The target is a GIY-YIG domain-containing protein from Pseudomonadota.

Target sequence: MPAKAGIHGVSDQPFAWVYILASQKSGTLYVGVTTRLIERIAEHREGRAAGFTKRYKVDRLVHLEPFGDINDAIAREKGLKKWRRAWKVELIEKGNPDWRDLWYDLNR

Starting nanobody, numbered sequentially along its chain: QVQLQESGGGLVQPGGSLRLSCAASGFTGKIWMASWVRQAPGEGREWVSSILLNIDMPYYDDSVKGRFTIARDNVKNTLYLLMDSLKSDDTAVYYCTTLYPDPATGEQKWVWGQGTQVTVSS

In silico complex, binder last:
């Protein structure tokens, strides 16, 4: 890809994602951020991501937000972690009212 | 083998409108998301808009919210960017791009189009 920004610090690569995992519909939620979406979600689903999501089997991908800048994604992720649960539920249901596992759309 | 091709750019006056198209060919699986990215002369690439095609959910950079609309033609395999109220700052080459799994490895890779020029000038 010849248009990749070089050493000037312009953030054109890579895309970043904020994601929300759920244990089930209306279940336990986890908010994360990554520049390597497929690999990161696979780690959660395979139990290779340590801690909370492994312990509580929080591995259903219910929400995604793309960003062109990793710093914007980090800020969004930090913001969402402070949101009340009800607000996160509303956000999920706005685009995914049935809490469908979006992983199967990504990995088809 | 897989290809994206943009079209619909051109010269337009401030306040004008354009519709960009992105045609996909050679894809054997479903595309789950697609994006528009732009690059002005001497600048880095700037994300404009994305859509999650499986749930038809659009996202926009703040600089284009309310003026641009990302959409798709459900009959054709074509992504659109409808641009209204164009400003000189929107002058750029516009690219469509998507993540697509490499058939050999399964690794997601960005597929990019060649770009289409949009020039907003009085």
């Amino acid at each position: 890809m010849p248009a990749k920004a070089g050493i000037h610090g312009v953030s054109d690569q890579p895309f970043a994602w904020v994601y929300i995992l759920a244990s089930q519909k209306s279940g336990t939620l986890y908010v994360g951020v990554t520049t390597r979406l497929i690999e990161r979600i696979a780690e959660h689903r395979e139990g290779r991501a340590a801690g909370f999501t492994k312990r509580y089997k929080v591995d259903r991908l219910v929400h995604l937000e793309p960003f062109g800048d990793i710093n914007d994604a980090i800020a969004r992720e930090k913001g969402l972690k402070k949101w009340r649960r009800a607000w996160k539920v509303e956000l999920i249901e706005k685009g995914n009212p049935d809490w469908r596992d979006l992983w199967y759309d990504l990995n088809r | 083998q897989v290809q994206l091709q943009e079209s619909g750019g051109g010269l337009v006056q401030p306040g004008g409108s354009l519709r960009l198209s992105c045609a996909a060919s050679g894809f054997t699986g479903k595309i789950w998301m697609a994006s528009w990215v732009r690059q002005a002369p001497g600048e880095g690439r700037e994300w404009v808009s994305s859509i999650l095609l499986n749930i038809d959910m659009p996202y926009y950079d703040d600089s284009v919210k309310g003026r641009f609309t990302i959409a798709r033609d459900n009959v054709k395999n074509t992504l659109y960017l409808l641009m209204d109220s164009l400003k000189s700052d929107d002058t750029a080459v516009y690219y469509c791009t998507t993540l697509y799994p490499d058939p050999a490895t399964g690794e997601q890779k960005w597929v990019w189009g060649q770009g289409t020029q949009v020039t907003v000038s009085s």

All structures and binding outcomes here are computed predictions, not measurements.

## Trial 1: W32F/M57L

In the starting binder, our first baseline, W32 of CDR1 rests against target W17, L64 and L106, and M57 of CDR2 meets target G95. Per the model, binding after W32F/M57L moves neither up nor down, so the baseline stands.

The binder shifts, F32 trades target W17 for D105, and L57 has no lasting partner. A new contact between binder W47 and target P14 may help offset the losses.

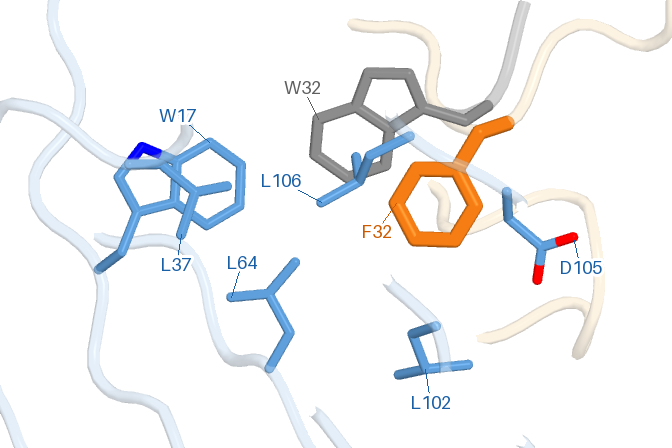
W32F is shown with the old side chain gray, the new one orange, and target residues including W17, L64 and L106 blue. Throughout, dashed lines are the polar contacts of just the one model drawn; the discussion ignores those that don't recur across predictions.

## Trial 2: Q108I/W110Y

In CDR3, binder Q108 touches target I38 and hydrogen-bonds to the backbone of target L106, while W110 lies against target F15. Following Q108I/W110Y, the complex is predicted to be about equally stable, and neither replacement is kept.

I108 still meets target I38, and Y110 moves to target D12 and Q13. Nonpolar contact from isoleucine may compensate for the missing hydrogen bond.

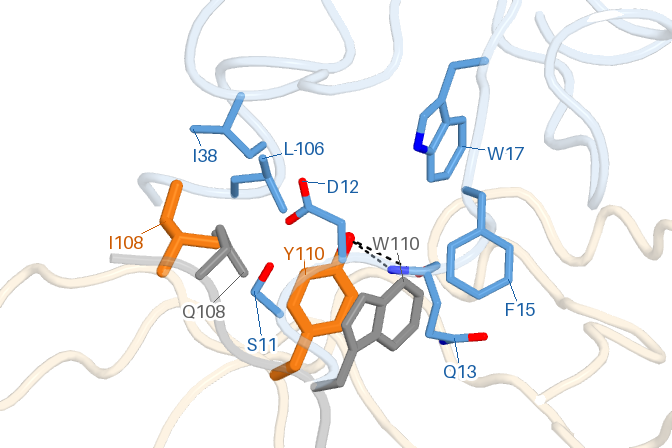
Q108I/W110Y is shown with target D12, Q13, F15, I38 and L106.

## Trial 3: Q108V/W110Q

The same binder positions, beside target I38 and F15, now receive a small branched side chain and a polar amide. Variant Q108V/W110Q is predicted to be strongly affinity-lowering and is discarded.

No reliable pose emerges, so the new contacts are unknown. Losing the aromatic ring at 110, shortening residue 108, or both could be responsible.

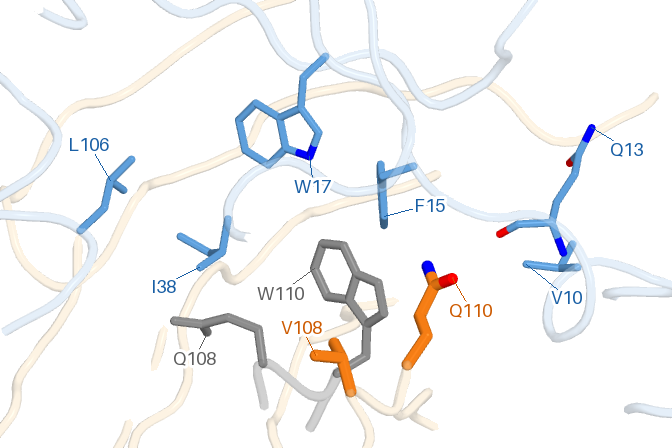
Q108V/W110Q appears with target F15, W17, I38 and L106.

## Trial 4: Y59W/L99F

Binder Y59 in CDR2 hydrogen-bonds to the backbone of target L64 and lies along E65 and P66; binder L99 in CDR3 has no persistent contact. Consider Y59W/L99F, which tends to worsen binding in the model and is dropped.

The variant cannot be placed with confidence. Tryptophan lacks tyrosine's hydroxyl and may forfeit the backbone bond, although the bulkier F99 could also interfere.

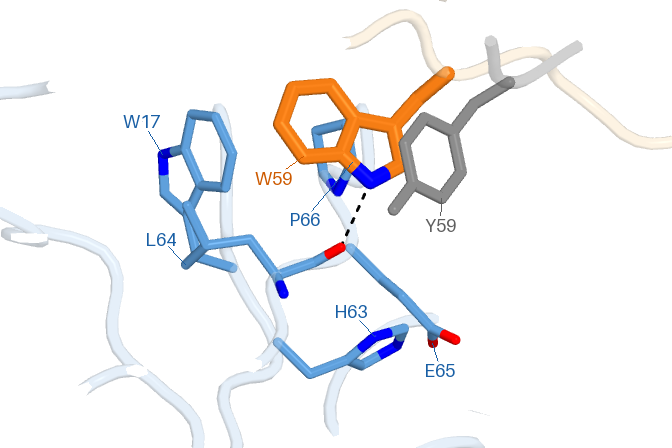
Y59W is drawn with target L64, E65 and P66.

## Trial 5: S50Y/M57V

In CDR2, binder S50 touches target P66, and M57 reaches target G95. By the model's reckoning, S50Y/M57V is a weaker binder than the baseline, which is retained.

Its binding geometry is uncertain. Tyrosine may be too large for the space serine occupies, and valine may be too short to stand in for methionine.

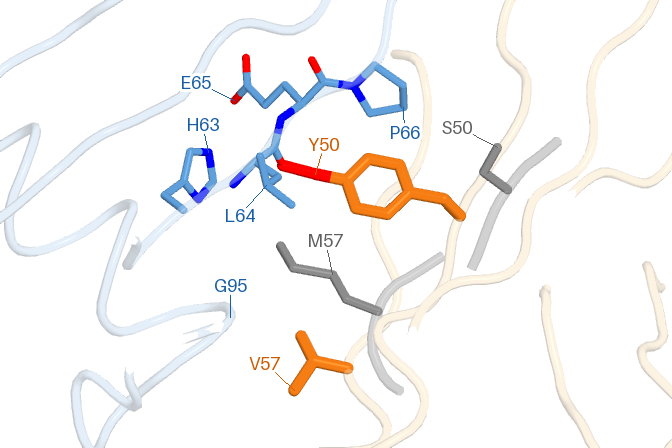
S50Y/M57V is shown with target L64, E65, P66 and G95.

## Trial 6: I55N/G106L

Binder I55 in CDR2 only grazes target G95 and L102, and G106 in CDR3 has no regular partner. Adding I55N/G106L is expected to make binding much tighter, and this variant becomes the baseline.

N55 hydrogen-bonds to the backbone of target G95. Glycine leaves its backbone accessible, so an amide plausibly suits this spot better than a hydrocarbon does. Binder L106 makes no steady contact in this structure, but it could restrict the loop's flexibility, so the credit cannot be assigned to either replacement. The pose also shifts, bringing binder D61 near the similarly charged target D72.

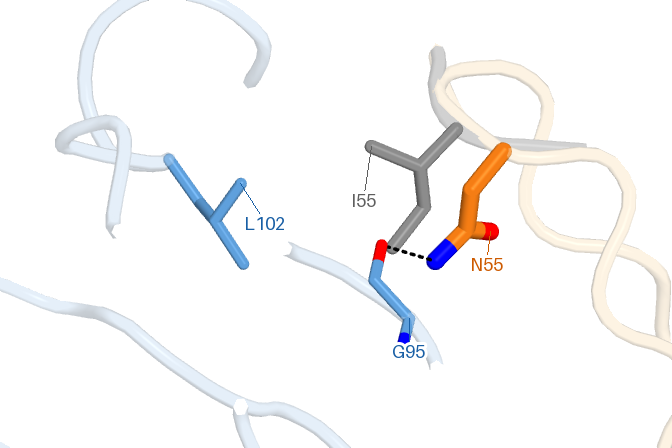
I55N appears with target G95 and L102.

## Trial 7: Q108V/W110Y

In the new baseline, binder Q108 contacts target I38, and W110 contacts target Q13 and P14. Per the model, binding after Q108V/W110Y moves downward, so the pair is set aside.

V108 meets target I38 and W103, while Y110 touches target F15, W17 and I38 and hydrogen-bonds to W17. These local gains do not explain the decline. The cost may lie in the accompanying shift, which takes binder W32 off target W17 and L37.

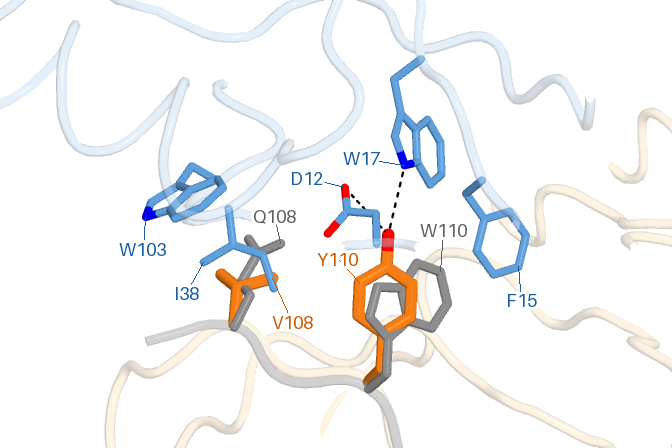
Q108V/W110Y is shown with target F15, W17, I38 and W103, with the old binder laid onto the new pose.

## Trial 8: W32Y/M33W

In CDR1, binder W32 sits against target W17, L37, D105 and L106, and M33 against target P14 and W17. Following W32Y/M33W, the modelled complex is far less stable, and the baseline stays.

Y32 exchanges target W17 and L37 for L64 and L102, while W33 meets target F15 and W17. The rigid indole at 33 may force the change in pose, which also puts binder K30 near target R100, where the positive charges could repel.

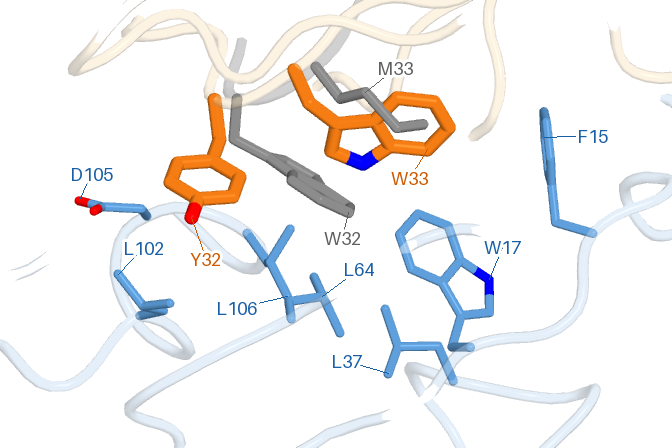
W32Y/M33W is drawn with target F15, W17, L37, L64 and L102.

## Trial 9: W32F/W110Y

Binder W32 again starts against target W17, L37, D105 and L106, and W110 against target Q13 and P14. Variant W32F/W110Y is predicted to be affinity-enhancing, and both replacements join the baseline.

F32 exchanges target L37 for L64 but keeps W17. Y110 lies on target P14 and F15 and hydrogen-bonds to W17. As the pose adjusts, binder M33 gains target F15 and P66, and binder D61 leaves target D72. The smaller rings may fit better around target W17. Each appeared earlier in pairs that brought no gain, suggesting that their value depends on the surrounding sequence.

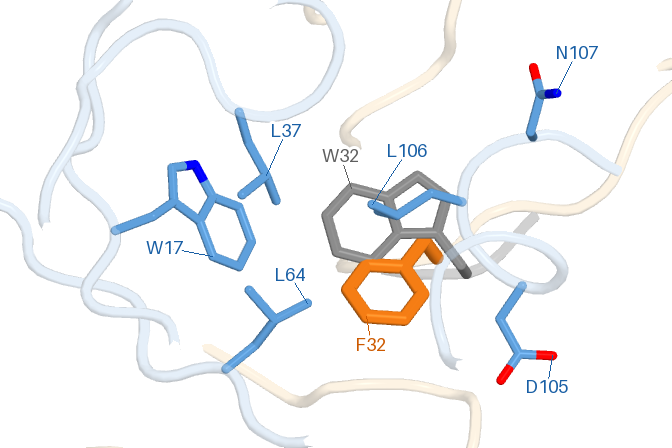
W32F appears with target W17, L37, L64, D105 and L106.

## Trial 10: L99A/Q108I

Binder L99 now touches target W17. Binder Q108 contacts target Q13, R36 and I38, with hydrogen bonds to Q13 and the backbone of T35, L37 and I38. Consider L99A/Q108I, which tends to improve predicted binding and is carried forward.

A99 loses steady contact, while I108 settles against target W17, L37 and I38. Covering this hydrophobic patch may be worth more than glutamine's hydrogen bonds, which compete with water, and alanine may make room. Elsewhere, binder G29 gains a backbone hydrogen bond to target R108, while binder F32 loses target L64 and D105.

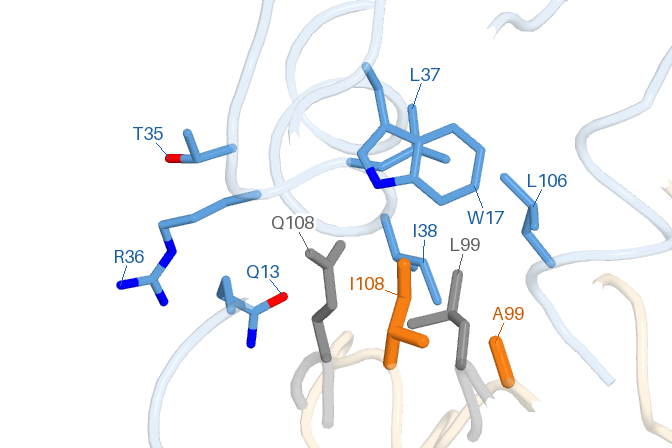
L99A/Q108I is shown with target Q13, W17, L37 and I38.

## Trial 11: M33H/P103S

Binder M33 nestles among target F15, W17 and P66, and P103 in CDR3 rests on target R108. By the model's reckoning, M33H/P103S binds more weakly than the baseline, so it is not adopted.

H33 keeps the aromatic neighbors but loses target P66, and S103 merely brushes target N107. Histidine may be too polar for this site, and removing proline may loosen CDR3.

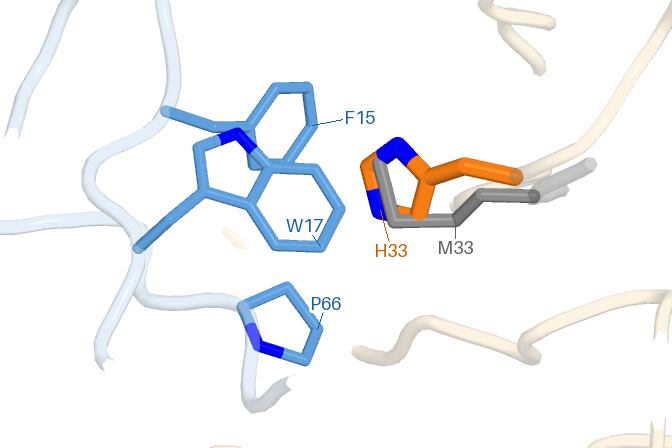
M33H is drawn with target F15, W17 and P66.

## Trial 12: M33I/M57E

Binder M33, beside target F15, W17 and P66, now changes together with M57, which lies along target K94 and G95. Adding M33I/M57E is expected to make binding much weaker, and both methionines stay.

I33 touches target P14 and P66 but neither aromatic ring. E57 scarcely reaches target K94 despite their opposite charges, and binder G29 and P103 lose target R108. Reduced nonpolar contact is a likely contributor.

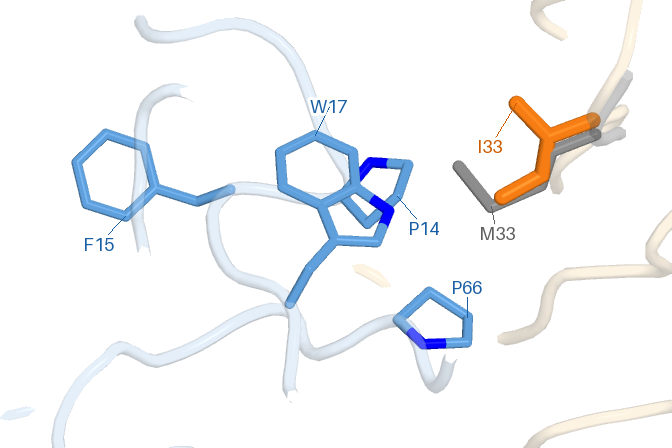
M33I appears with target P14, F15, W17 and P66.

## Trial 13: G29M/Y59D

The backbone of binder G29 in CDR1 bonds to target R108, while Y59 engages the target strand from L64 to P66. Per the model, binding after G29M/Y59D moves sharply downward, leaving the baseline unchanged.

There is no dependable pose to inspect. Aspartate removes the ring and could repel target E65, while methionine may disfavor a backbone shape that glycine allows.

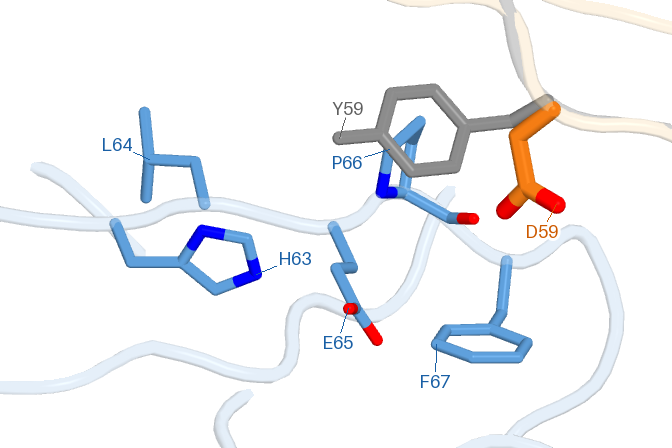
Y59D is shown with target L64, E65 and P66, with the variant laid onto the earlier design's pose.

## Trial 14: K30S/L52Y

Binder K30 in CDR1 lies against target R108 and bonds to it through its own backbone; binder L52 in CDR2 touches target L64. Following K30S/L52Y, the complex is predicted to be far less stable, and the pair is rejected.

S30 only skims target D105 and R108, and Y52 hardly meets target L64. Binder N55 and P103 also lose packing contacts. Serine may be too short and tyrosine too bulky to preserve the fit.

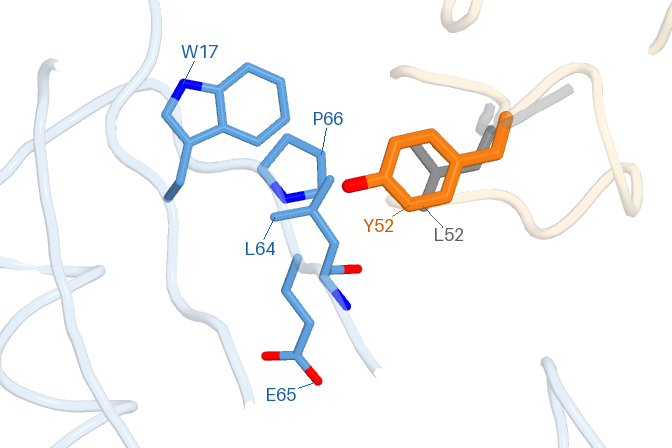
L52Y is drawn with target W17, L64, E65 and P66.

## Trial 15: K30Y/I31Y

Binder K30 holds target R108, which its neighbor I31 touches only lightly. Variant K30Y/I31Y is predicted to be affinity-preserving, so the baseline remains.

Y30 lies against target D105 and R108 and hydrogen-bonds to the D105 backbone, while Y31 finds no stable partner. The new bond may balance the one lost between binder G29 and target R108.

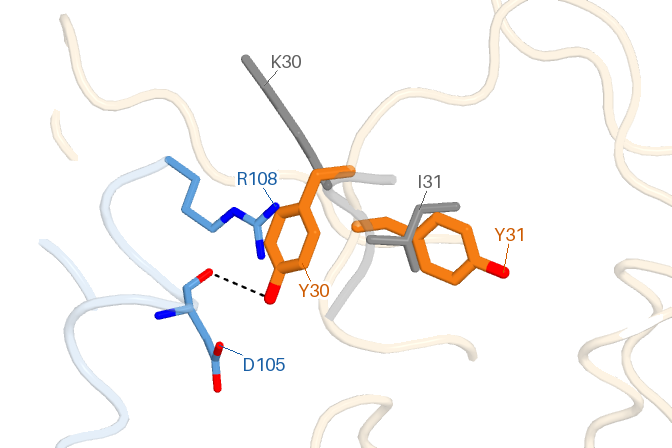
K30Y/I31Y appears with target D105 and R108.

## Trial 16: L52P/Y59T

Binder L52 and Y59 both engage target L64, through nonpolar contact and a hydrogen bond respectively. Consider L52P/Y59T, which tends to worsen computed binding greatly and is not kept.

The model finds no convincing arrangement. Proline may distort CDR2, and threonine is probably too short to reproduce tyrosine's bond to the target strand.

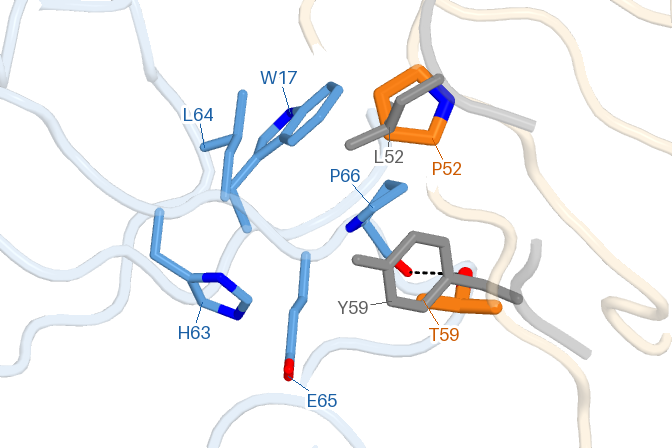
L52P/Y59T is shown with target W17, L64, E65 and P66.

## Trial 17: S35G/M57D

Binder S35 in CDR1 touches target F15, and M57 spans target K94 and G95. Adding S35G/M57D is expected to make binding much weaker, so the baseline holds.

G35 has no lasting contact, D57 just grazes target G95, and binder G29 and P103 lose target R108. As in trial 12, an acid seems a poor substitute for methionine, though its partner replacement may share the cost.

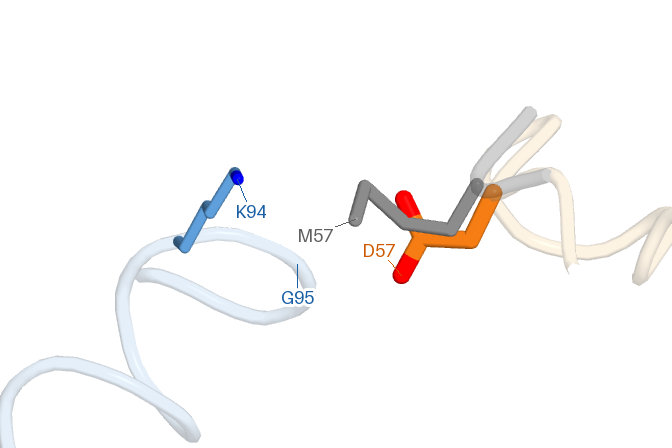
M57D is drawn with target K94 and G95.

## What the target wants from a binder

The best design comes from trial 10. It carries W32F/I55N/L99A/G106L/Q108I/W110Y and is predicted to bind far better than the starting nanobody.

Final sequence: QVQLQESGGGLVQPGGSLRLSCAASGFTGKIFMASWVRQAPGEGREWVSSILLNNDMPYYDDSVKGRFTIARDNVKNTLYLLMDSLKSDDTAVYYCTTAYPDPATLEIKYVWGQGTQVTVSS

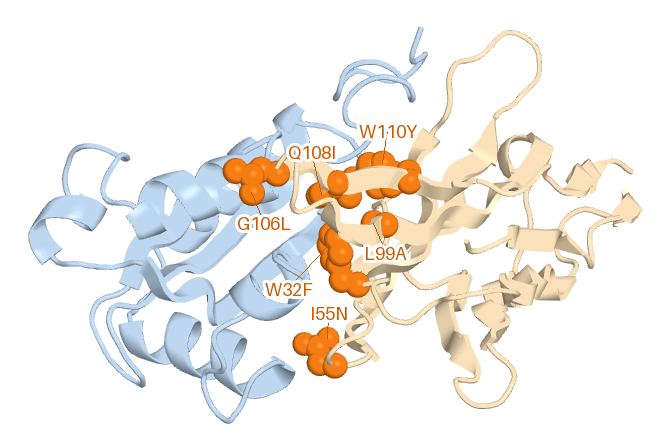
The final complex is shown with the target pale blue, the binder pale orange, and side chains that differ from the start as orange spheres.

The predictions favor nonpolar side chains fitted closely around target F15, W17, L37 and I38. The binder supplies phenylalanine at 32, flexible methionine at 33, tryptophan at 47, isoleucine at 108 paired with a small residue at 99, and tyrosine at 110. In the final complex, binder L106 extends this surface onto target I38, E39 and A42, with a backbone-to-backbone hydrogen bond to E39.

Along the target strand from L64 to P66, the model favors keeping binder L52 and Y59. Near target K94 and G95, it prefers a hydrogen-bonding amide at 55 and a long, uncharged side chain at 57. Binder G29, K30 and P103 hold target R108, with tyrosine tolerated at 30.

Because replacements come in pairs, their individual effects remain inferences. With that limit, the predictions argue against acids at 57, losing tyrosine at 59, tyrosine at 50 or 52, proline at 52, rings or branching at 33, valine at 108, and glutamine at 110.